# A nanobody against the repressor PuuR

The target was PuuR, a DNA-binding transcriptional repressor from Eubacteriales, although the sequence used may represent just one of its domains.

Target sequence: MIGKTLRDLRRKKGLSLRRLARETDLSHGFICDIEHGRCKPSIATLIVLANYFEVKPEFFLNTTVVNSDHKPELTGTDGQ

The site considered here comprised target residues Lys13, Arg19, Glu23, Thr24, Val48, Asn51 and Tyr52 in helices, and Leu15, Asp25, Leu26 and Glu54 in loops. The binder was a 124-residue nanobody, whose three variable loops are called CDR1, CDR2 and CDR3.

Starting nanobody: QVQLQESGGGLEQAGDSLRLSCAASGLTSSNYRMGWFRQAPGKEREFVAYIRWSLGSTYYTNSVKGRFTISRDNAKNTVYLQMNSLKPEDTAVYYCARQNVRYPPTAEEYWDYWGQGTQVTVSS

Here is the predicted structure of the unmutated complex.
């Protein structure tokens, strides 16, 4: 889920919704809607967020697909 | 209007240290990366290091990891590049640059403000 991945990245960095909105030039409400699953971000929006968090864009699509309870392995292996 | 001015370049011997400075003016927000690129004679400009202004996190190209340190002074709006264990291959014009954090961090075409450059020469 893109919204859960975004929230997890934001919380890991200790960022409020307000600070993330300010630093990405996205609206506070829009980020909140993405996190709660009320809207799907465009590819362009995902790229902005990926650049901000310094992850590859496919991170938002593949990060919840992990081996069992294996701690480190992310399986976004289809070329990204 | 953003303006960047590098200083601190010079002639050094291999193994020596040098610190570059980049004074920034006209910055109106904290949502940017400041960074250093370098261009050796006859080569393309390459990424060296960046720092996230608001978060303080850093990133380095592989050839300088462990030798160079990028840092900032918020009060002076200044970015530093401490270059230790200099090698002849570090010889280049070093450019300070700025980028909005919305853009790919190491792709030089997305860095929109640049200084004039400062020469670093390392003799063997």
């Amino acid at each position: 889920m893109i919204g859960k991945t975004l929230r997890d990245l934001r919380r890991k960095k200790g960022l409020s919704l307000r600070r993330l909105a300010r630093e990405t030039d996205l609206s506070h409400g829009f980020i909140c809607d993405i996190e709660h699953g009320r809207c799907k971000p465009s590819i362009a929006t995902l790229i902005v967020l990926a650049n901000y968090f310094e992850v590859k864009p496919e991170f938002f699509l593949n990060t919840t697909v992990v081996n069992s309870d294996h701690k480190p392995e992310l399986t976004g292996t289809d070329g990204q | 209007q953003v303006q960047l001015q590098e200083s601190g370049g010079g002639l050094e011997q291999a193994g020596d240290s040098l610190r570059l400075s980049c004074a920034a003016s006209g910055l109106t927000s904290s949502n940017y990366r400041m960074g250093w690129f370098r261009q050796a004679p006859g080569k393309e400009r390459e990424f060296v290091a960046y720092i996230r202004w608001s978060l303080g996190s850093t990133y380095y190209t592989n050839s300088v990891k462990g030798r160079f340190t990028i840092s900032r002074d918020n009060a002076k709006n200044t970015v530093y590049l401490q270059m230790n264990s200099l090698k002849p291959e570090d010889t280049a014009v070093y450019y300070c640059a700025r980028q909005n954090v919305r853009y790919p961090p190491t792709a030089e075409e997305y860095w929109d403000y640049w200084g004039q450059g400062t020469q670093v020469t390392v003799s063997s």

All structures and changes in binding described here were computed, and none was measured in the laboratory. Numbering runs sequentially along each chain, without an antibody scheme. Each variant was compared with the parent, the best design up to that point. Residues belong to the nanobody unless assigned to the target.

## The three binding loops

The starting nanobody had no reliably modelled position on the target, so its residues had no assignable contacts. The first variant combined p.Tyr50Arg, p.Ser54Phe and p.Leu55Asn in CDR2. It was expected to be a weaker binder. Its placement also remained uncertain, leaving no contacts to explain the loss.

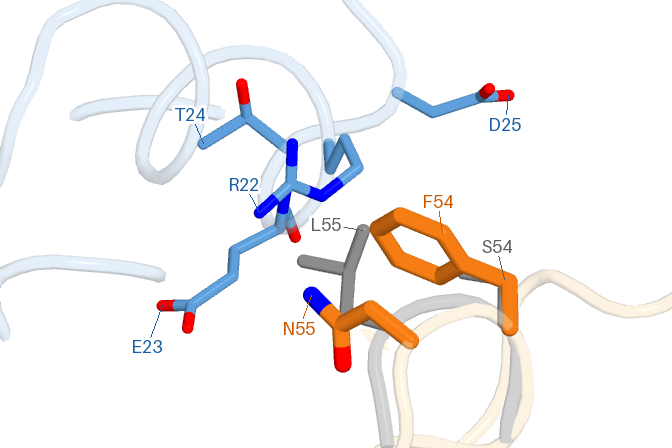
Replacements p.Ser54Phe and p.Leu55Asn overlaid near target Arg22 to Asp25, with old side chains gray, new ones orange and target residues blue. In every panel, a dashed line is a polar contact in that particular model; the discussion ignores those that don't recur across predictions.

The replacements p.Leu55Glu, p.Arg102His and p.Pro104Thr made CDR2 and CDR3 more negative overall and removed a rigid proline. Predicted affinity fell, and again no dependable pose emerged.

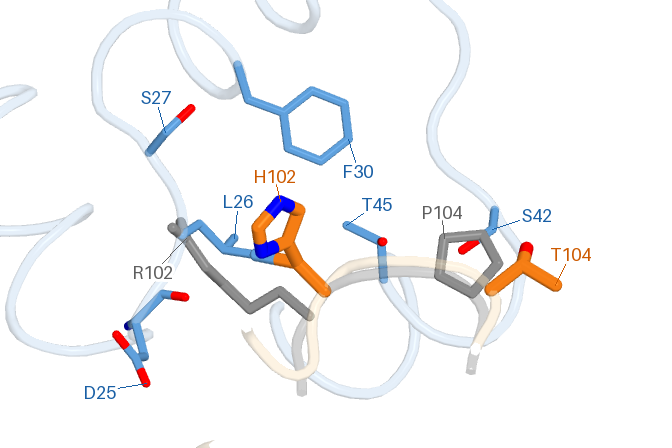
Overlay of p.Arg102His and p.Pro104Thr near target Asp25, Leu26 and Phe30.

Next, p.Ser54Thr and p.Ser57Thr each added a methyl group in CDR2 while preserving a hydroxyl. The pair was predicted to diminish binding, with the complex still too uncertain to show why.

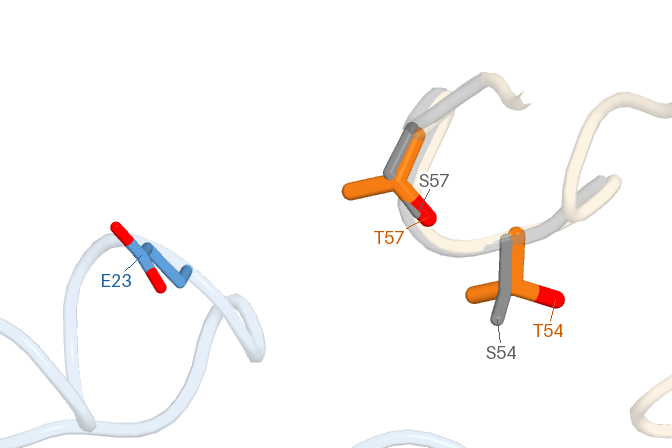
Overlay of p.Ser54Thr and p.Ser57Thr near target Glu23.

Another variant joined p.Ser30Asp in CDR1 to p.Tyr103Asn and p.Trp111Tyr in CDR3, again at residues without known partners. It was expected to be a much stronger binder and became the parent. A defined pose appeared, yet Asn103 only grazed target Asn51, Tyr111 made no lasting contact, and Asp30 lay near the like-charged target Glu23. These contacts did not explain the gain, which may have arisen indirectly through loop shape.

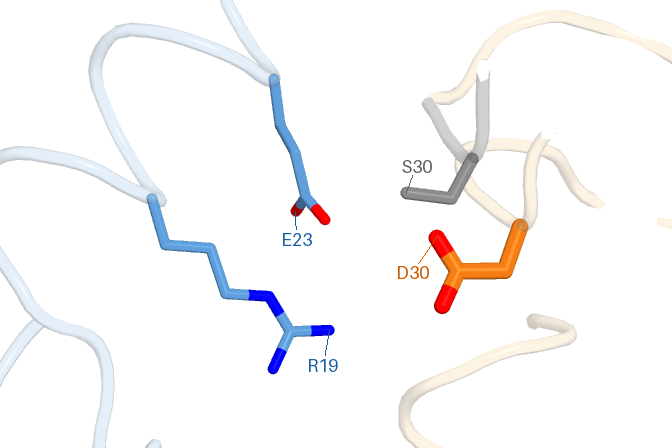
Replacement p.Ser30Asp with target Arg19 and Glu23.

## Around target Tyr52 and Glu54

In this parent, Arg52 packed against target Tyr52, hydrogen-bonded to its backbone and formed a salt bridge with target Glu54. Val101 also lay against that tyrosine, sharing a backbone-to-backbone hydrogen bond with it, while Asn103 skimmed target Asn51. Combining p.Arg52Ile, p.Val101Ile and p.Asn103Tyr produced a large predicted loss. The pose became unreliable, possibly because the new side chains fitted poorly around the target's tyrosine.

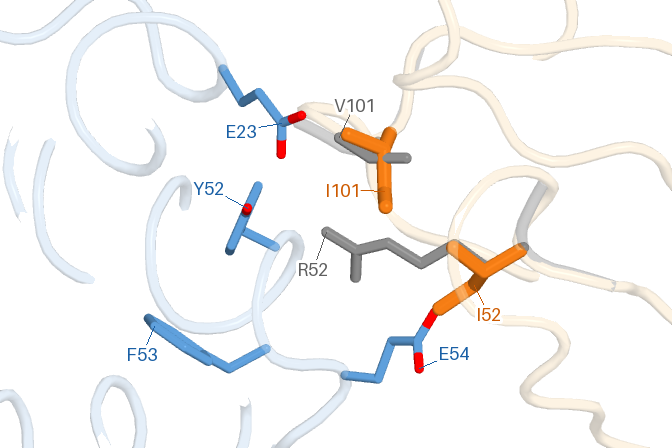
Overlay of p.Val101Ile and p.Arg52Ile near target Tyr52 and Glu54.

The same arginine was changed by p.Arg52Met, together with p.Asn31Ala at a residue resting on target Glu23. This pair was predicted to boost binding and was carried forward. Ala31 kept its packing, and Met52 stayed against target Tyr52 while giving up the arginine's polar bonds. Arg33 gained a hydrogen bond to that tyrosine's backbone, and Leu55 settled against target Lys13 and Tyr52. Asp30's unfavorable approach to target Glu23 disappeared, as did a hydrogen bond from Ser54 to target Arg19. The salt bridge at position 52 was thus dispensable, perhaps because a flexible, neutral side chain let its neighbors fit better.

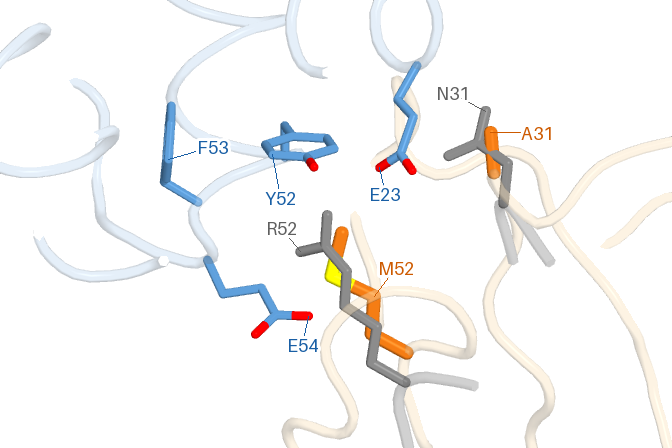
Replacements p.Arg52Met and p.Asn31Ala with target Glu23, Tyr52 and Glu54.

The next variant carried p.Leu55Ile, p.Ser57Thr and p.Asn103Ile. Besides Leu55's packing and Asn103's marginal contact, these involved a hydrogen bond from Ser57 to target Glu54. Predicted affinity fell sharply and the pose was lost. Each new residue branched close to the backbone, which may have constrained the loops, but their effects could not be separated.

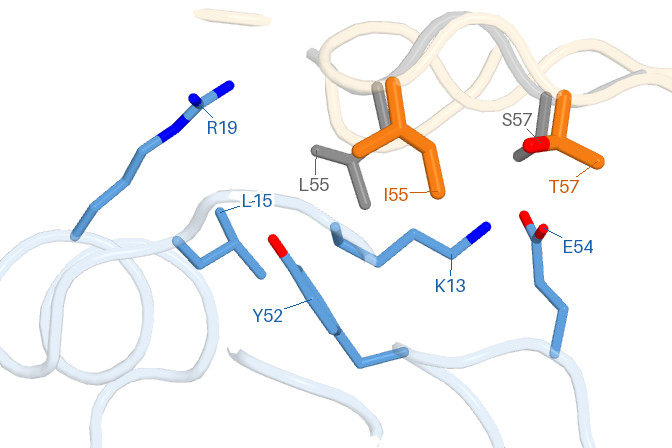
Overlay of p.Leu55Ile and p.Ser57Thr near target Lys13, Tyr52 and Glu54.

Aromatic rings were introduced by p.Arg33Phe and p.Val101Tyr. Arg33 had hydrogen-bonded to the backbone of target Asn51 and Tyr52 and formed a salt bridge with target Glu54, while Val101 had packed on target Tyr52. The change was expected to hurt badly, and no clear placement survived. Phenylalanine could supply none of arginine's polar bonds, and tyrosine may have been too large for the valine's space.

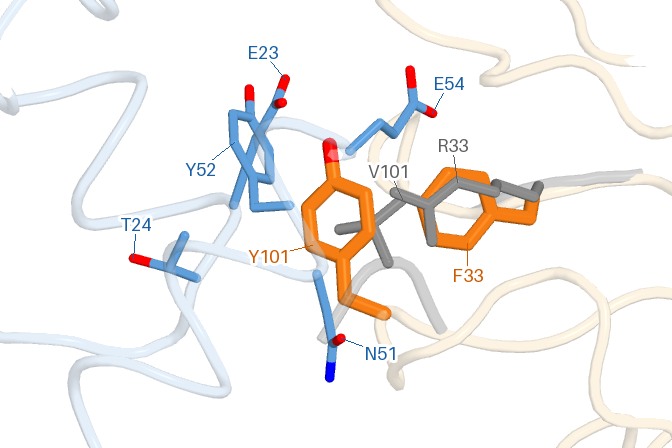
Overlay of p.Val101Tyr and p.Arg33Phe near target Asn51, Tyr52 and Glu54.

With p.Leu55Gln and p.Asn103Tyr, the residue lying against target Lys13 and Tyr52 became polar, and the one skimming target Asn51 grew. The result was a predicted loss. Gln55 made only glancing contacts, and Tyr103 still scarcely reached target Asn51. Asp30 gained a salt bridge with target Arg22 but again approached target Glu23. Looser packing at position 55 was a plausible cause.

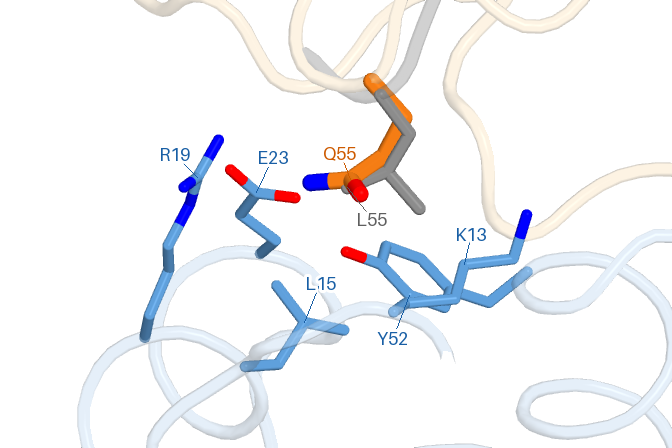
Replacement p.Leu55Gln with target Lys13, Leu15, Arg19, Glu23 and Tyr52.

The combination p.Arg33Ser, p.Val101Ala and p.Pro105Gly shortened the arginine paired with target Glu54, the valine on target Tyr52 and a proline brushing target Asn51. This variant was expected to be a far weaker binder and had no settled pose. The small residues probably could not reach the former partners, and glycine may have loosened CDR3.

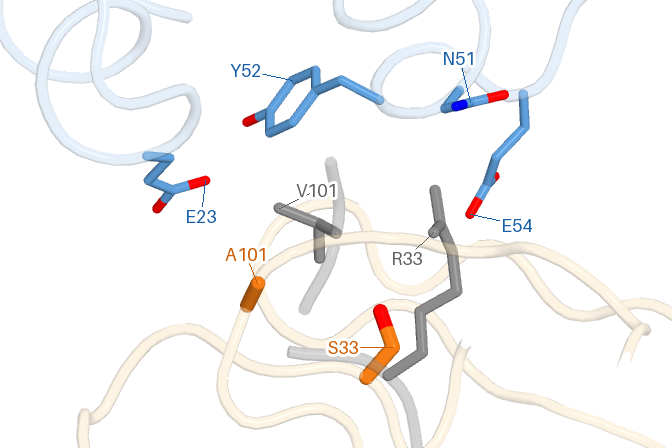
Overlay of p.Arg33Ser and p.Val101Ala near target Asn51, Tyr52 and Glu54.

## The CDR2 and CDR3 contact surfaces

Ser54 hydrogen-bonded to target Glu23 and, through its backbone, to target Arg19. Pro104 packed on target Asn51, beside the lightly touching Asn103. The replacements p.Ser54Tyr, p.Asn103Arg and p.Pro104Ile were predicted to diminish binding greatly. The model no longer placed the nanobody with confidence, possibly because tyrosine's hydroxyl lay too far out to substitute for serine's, or because CDR3 needed its proline.

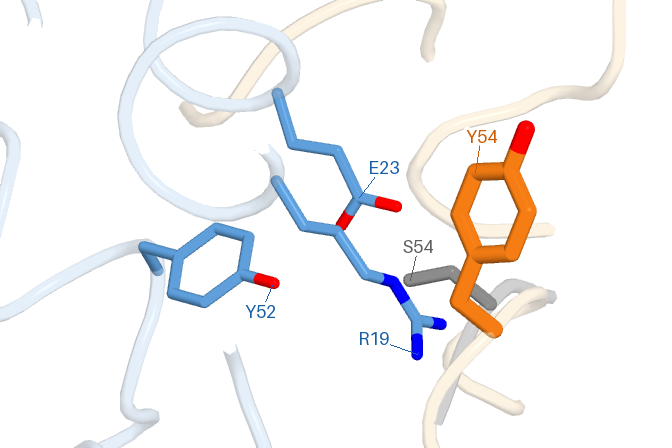
Overlay of p.Ser54Tyr near target Arg19, Glu23 and Tyr52.

Tyr50 both packed against and hydrogen-bonded to target Glu54. It was changed by p.Tyr50Ile, alongside p.Leu55Ile and p.Pro104Thr at the contacts with target Lys13, Tyr52 and Asn51. A large predicted loss followed, with no trustworthy pose. Removal of the tyrosine hydroxyl may have contributed, although the other replacements had each appeared in earlier predicted losses.

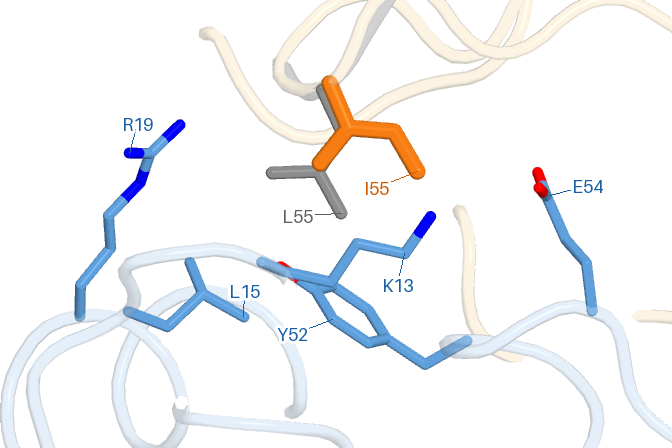
Overlay of p.Leu55Ile near target Lys13, Leu15 and Tyr52.

In p.Arg33Lys with p.Pro104Arg, the partner of target Glu54 kept its charge, while the proline on target Asn51 gave way to a long cation. Predicted affinity dropped steeply and the placement became uncertain. Lysine may have been unable to bridge the target's backbone and carboxylate as arginine's broad guanidinium group did, though losing the proline could also have been responsible.

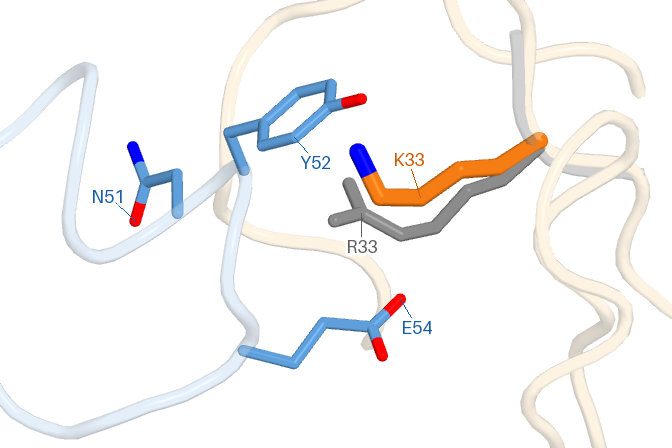
Overlay of p.Arg33Lys near target Asn51, Tyr52 and Glu54.

The pair p.Ser57Ala and p.Val101Ile removed the hydroxyl bonded to target Glu54 and lengthened the side chain on target Tyr52. Small as they were, these changes were expected to hurt considerably. No secure pose remained, suggesting that the hydrogen bond, the valine's close fit, or both mattered.

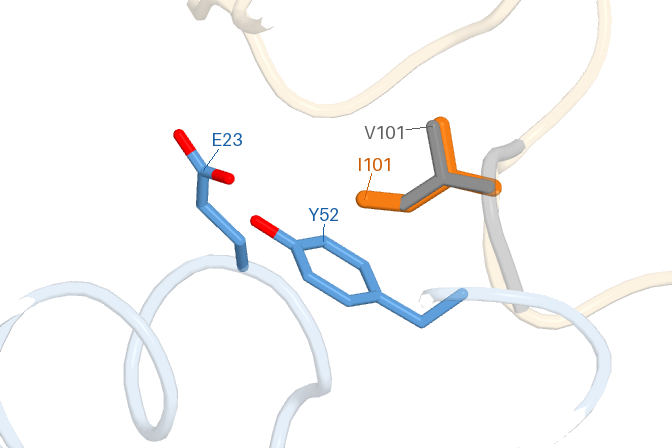
Replacement p.Val101Ile with target Glu23 and Tyr52.

Ser57, the hydrogen-bond partner of target Glu54, was next changed by p.Ser57Thr, accompanied by p.Glu108Ile and p.Tyr110Phe at CDR3 positions without persistent contacts. Predicted affinity rose, and this variant became the parent. Thr57 preserved the bond, Ser54 regained a hydrogen bond to target Arg19, and Ile108 and Phe110 stayed clear of the target. Since Thr57 had also occurred in weaker predicted binders, the benefit may have come from the CDR3 replacements acting indirectly.

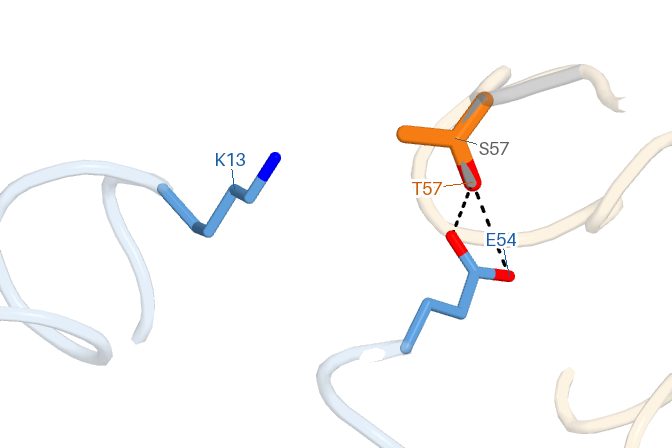
Overlay of p.Ser57Thr near target Lys13 and Glu54.

## Around target Glu23 and its neighbors

Ala31 rested on target Glu23, and Leu55 now packed against target Lys13, Leu15 and Tyr52. The variant bearing p.Ala31Asp and p.Leu55Tyr was expected to be a much weaker binder. It lacked a credible pose. Aspartate would have brought a negative charge beside the target's glutamate, and tyrosine may have overfilled the leucine's niche.

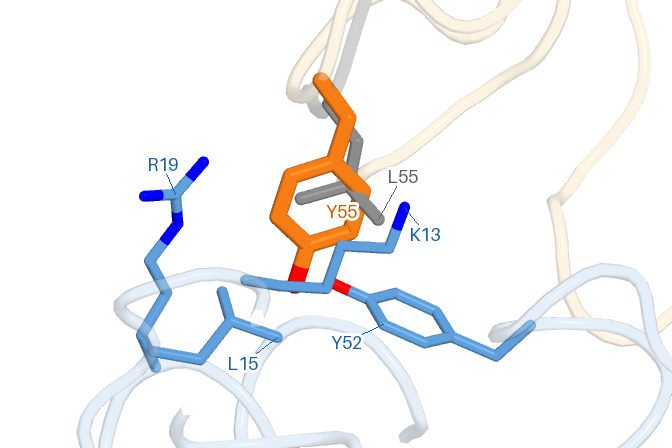
Overlay of p.Leu55Tyr near target Lys13, Leu15 and Tyr52.

The replacements p.Ser54Gly, p.Val101Ile and p.Asn103Tyr altered the serine bonded to target Arg19 and Glu23, the valine on target Tyr52 and the asparagine near target Asn51. They were predicted to diminish binding markedly, and the pose shifted. Gly54 kept only the backbone bond to target Arg19, and Tyr103 remained peripheral. Ile101 packed on target Thr24, Val48 and Tyr52, while Ser29 and Asp30 gained polar bonds to target Asp25 and Arg22, respectively. However, Ala31 left target Glu23, and Arg33 lost its salt bridge with target Glu54. The new contacts apparently did not compensate.

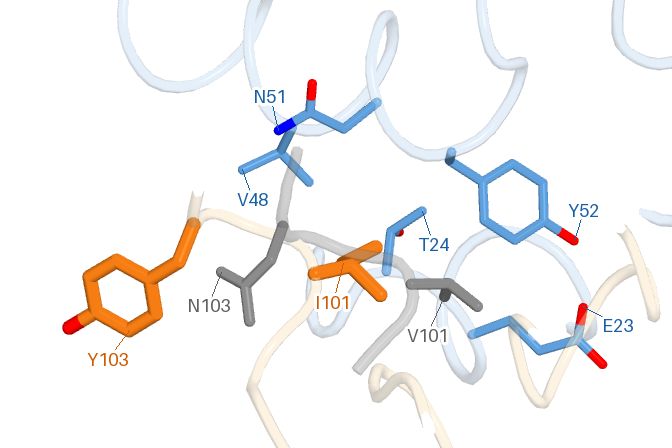
Replacements p.Val101Ile and p.Asn103Tyr with target Thr24, Val48, Asn51 and Tyr52.

Another variant combined p.Asp30Glu, p.Tyr50Asp and p.Asn103Tyr. Asp30 and Asn103 had only skimmed target Glu23 and Asn51, whereas Tyr50 had hydrogen-bonded to target Glu54. Predicted affinity fell a long way, and the pose was undefined. Exchanging that hydrogen-bond donor for a carboxylate likely introduced repulsion.

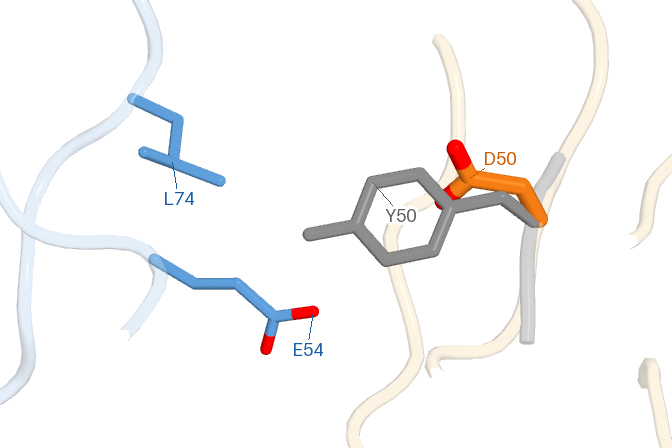
Overlay of p.Tyr50Asp near target Glu54 and Leu74.

Arg102 packed along target Thr24, Asp25 and Val48, hydrogen-bonding to the backbone of target Thr24 and, through its own backbone, to target Asn51. The replacement p.Arg102Leu came with p.Leu55Phe, in the niche beside target Tyr52, and p.Asn103Arg, near target Asn51. The outcome was a large predicted loss. In a different pose, Phe55 lay against target Asp25, Leu102 packed only on target Thr24, and Arg103 made slight contacts. Disturbing both loops together probably undermined the earlier arrangement.

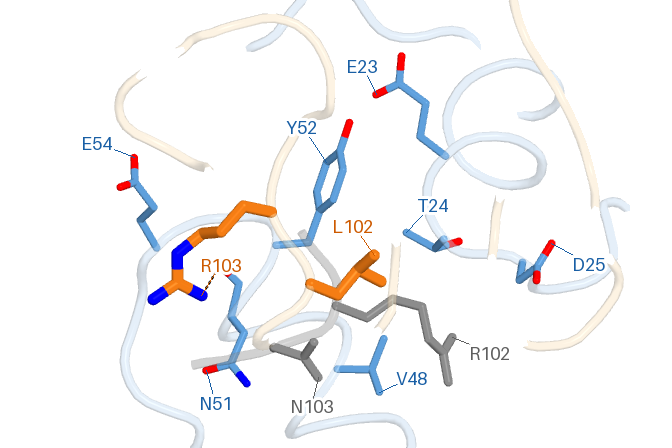
Replacements p.Arg102Leu and p.Asn103Arg with target Thr24, Asp25, Val48 and Asn51.

## The interface as a whole

The best design carried p.Ser30Asp, p.Asn31Ala, p.Arg52Met, p.Ser57Thr, p.Tyr103Asn, p.Glu108Ile, p.Tyr110Phe and p.Trp111Tyr. It had a confidently modelled interface and was expected to be a far stronger binder than the starting nanobody.

Final nanobody: QVQLQESGGGLEQAGDSLRLSCAASGLTSDAYRMGWFRQAPGKEREFVAYIMWSLGTTYYTNSVKGRFTISRDNAKNTVYLQMNSLKPEDTAVYYCARQNVRNPPTAIEFYDYWGQGTQVTVSS

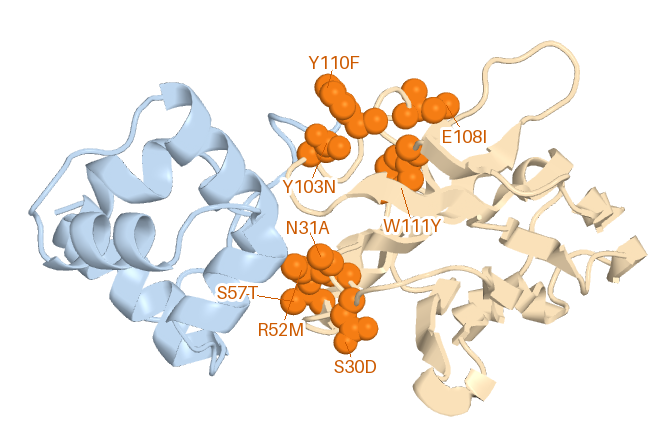
The final complex, with the target pale blue, the nanobody pale orange and side chains differing from the start as orange spheres.

The predictions favored surrounding target Glu54 with an arginine at position 33, a tyrosine at 50 and a small hydroxyl residue at 57. Around target Tyr52 they favored moderately sized nonpolar side chains: Met52, Leu55 and Val101. Near target Arg19 and Glu23, the preferred residues were a compact Ala31 and a hydrogen-bonding Ser54. In CDR3, Arg102 reached along target Thr24, Asp25 and Val48, and Pro104 rested on target Asn51 beside a small, polar Asn103.

Because replacements always came in groups, these preferences remained inferences. The predictions argued against new acidic residues at 31 or 50, larger side chains at 101 or 103, and any tested substitute for Arg33, Leu55 or Pro104. Overall, they favored snug packing on the target's tyrosine and well-placed hydrogen-bond donors around the nearby glutamates.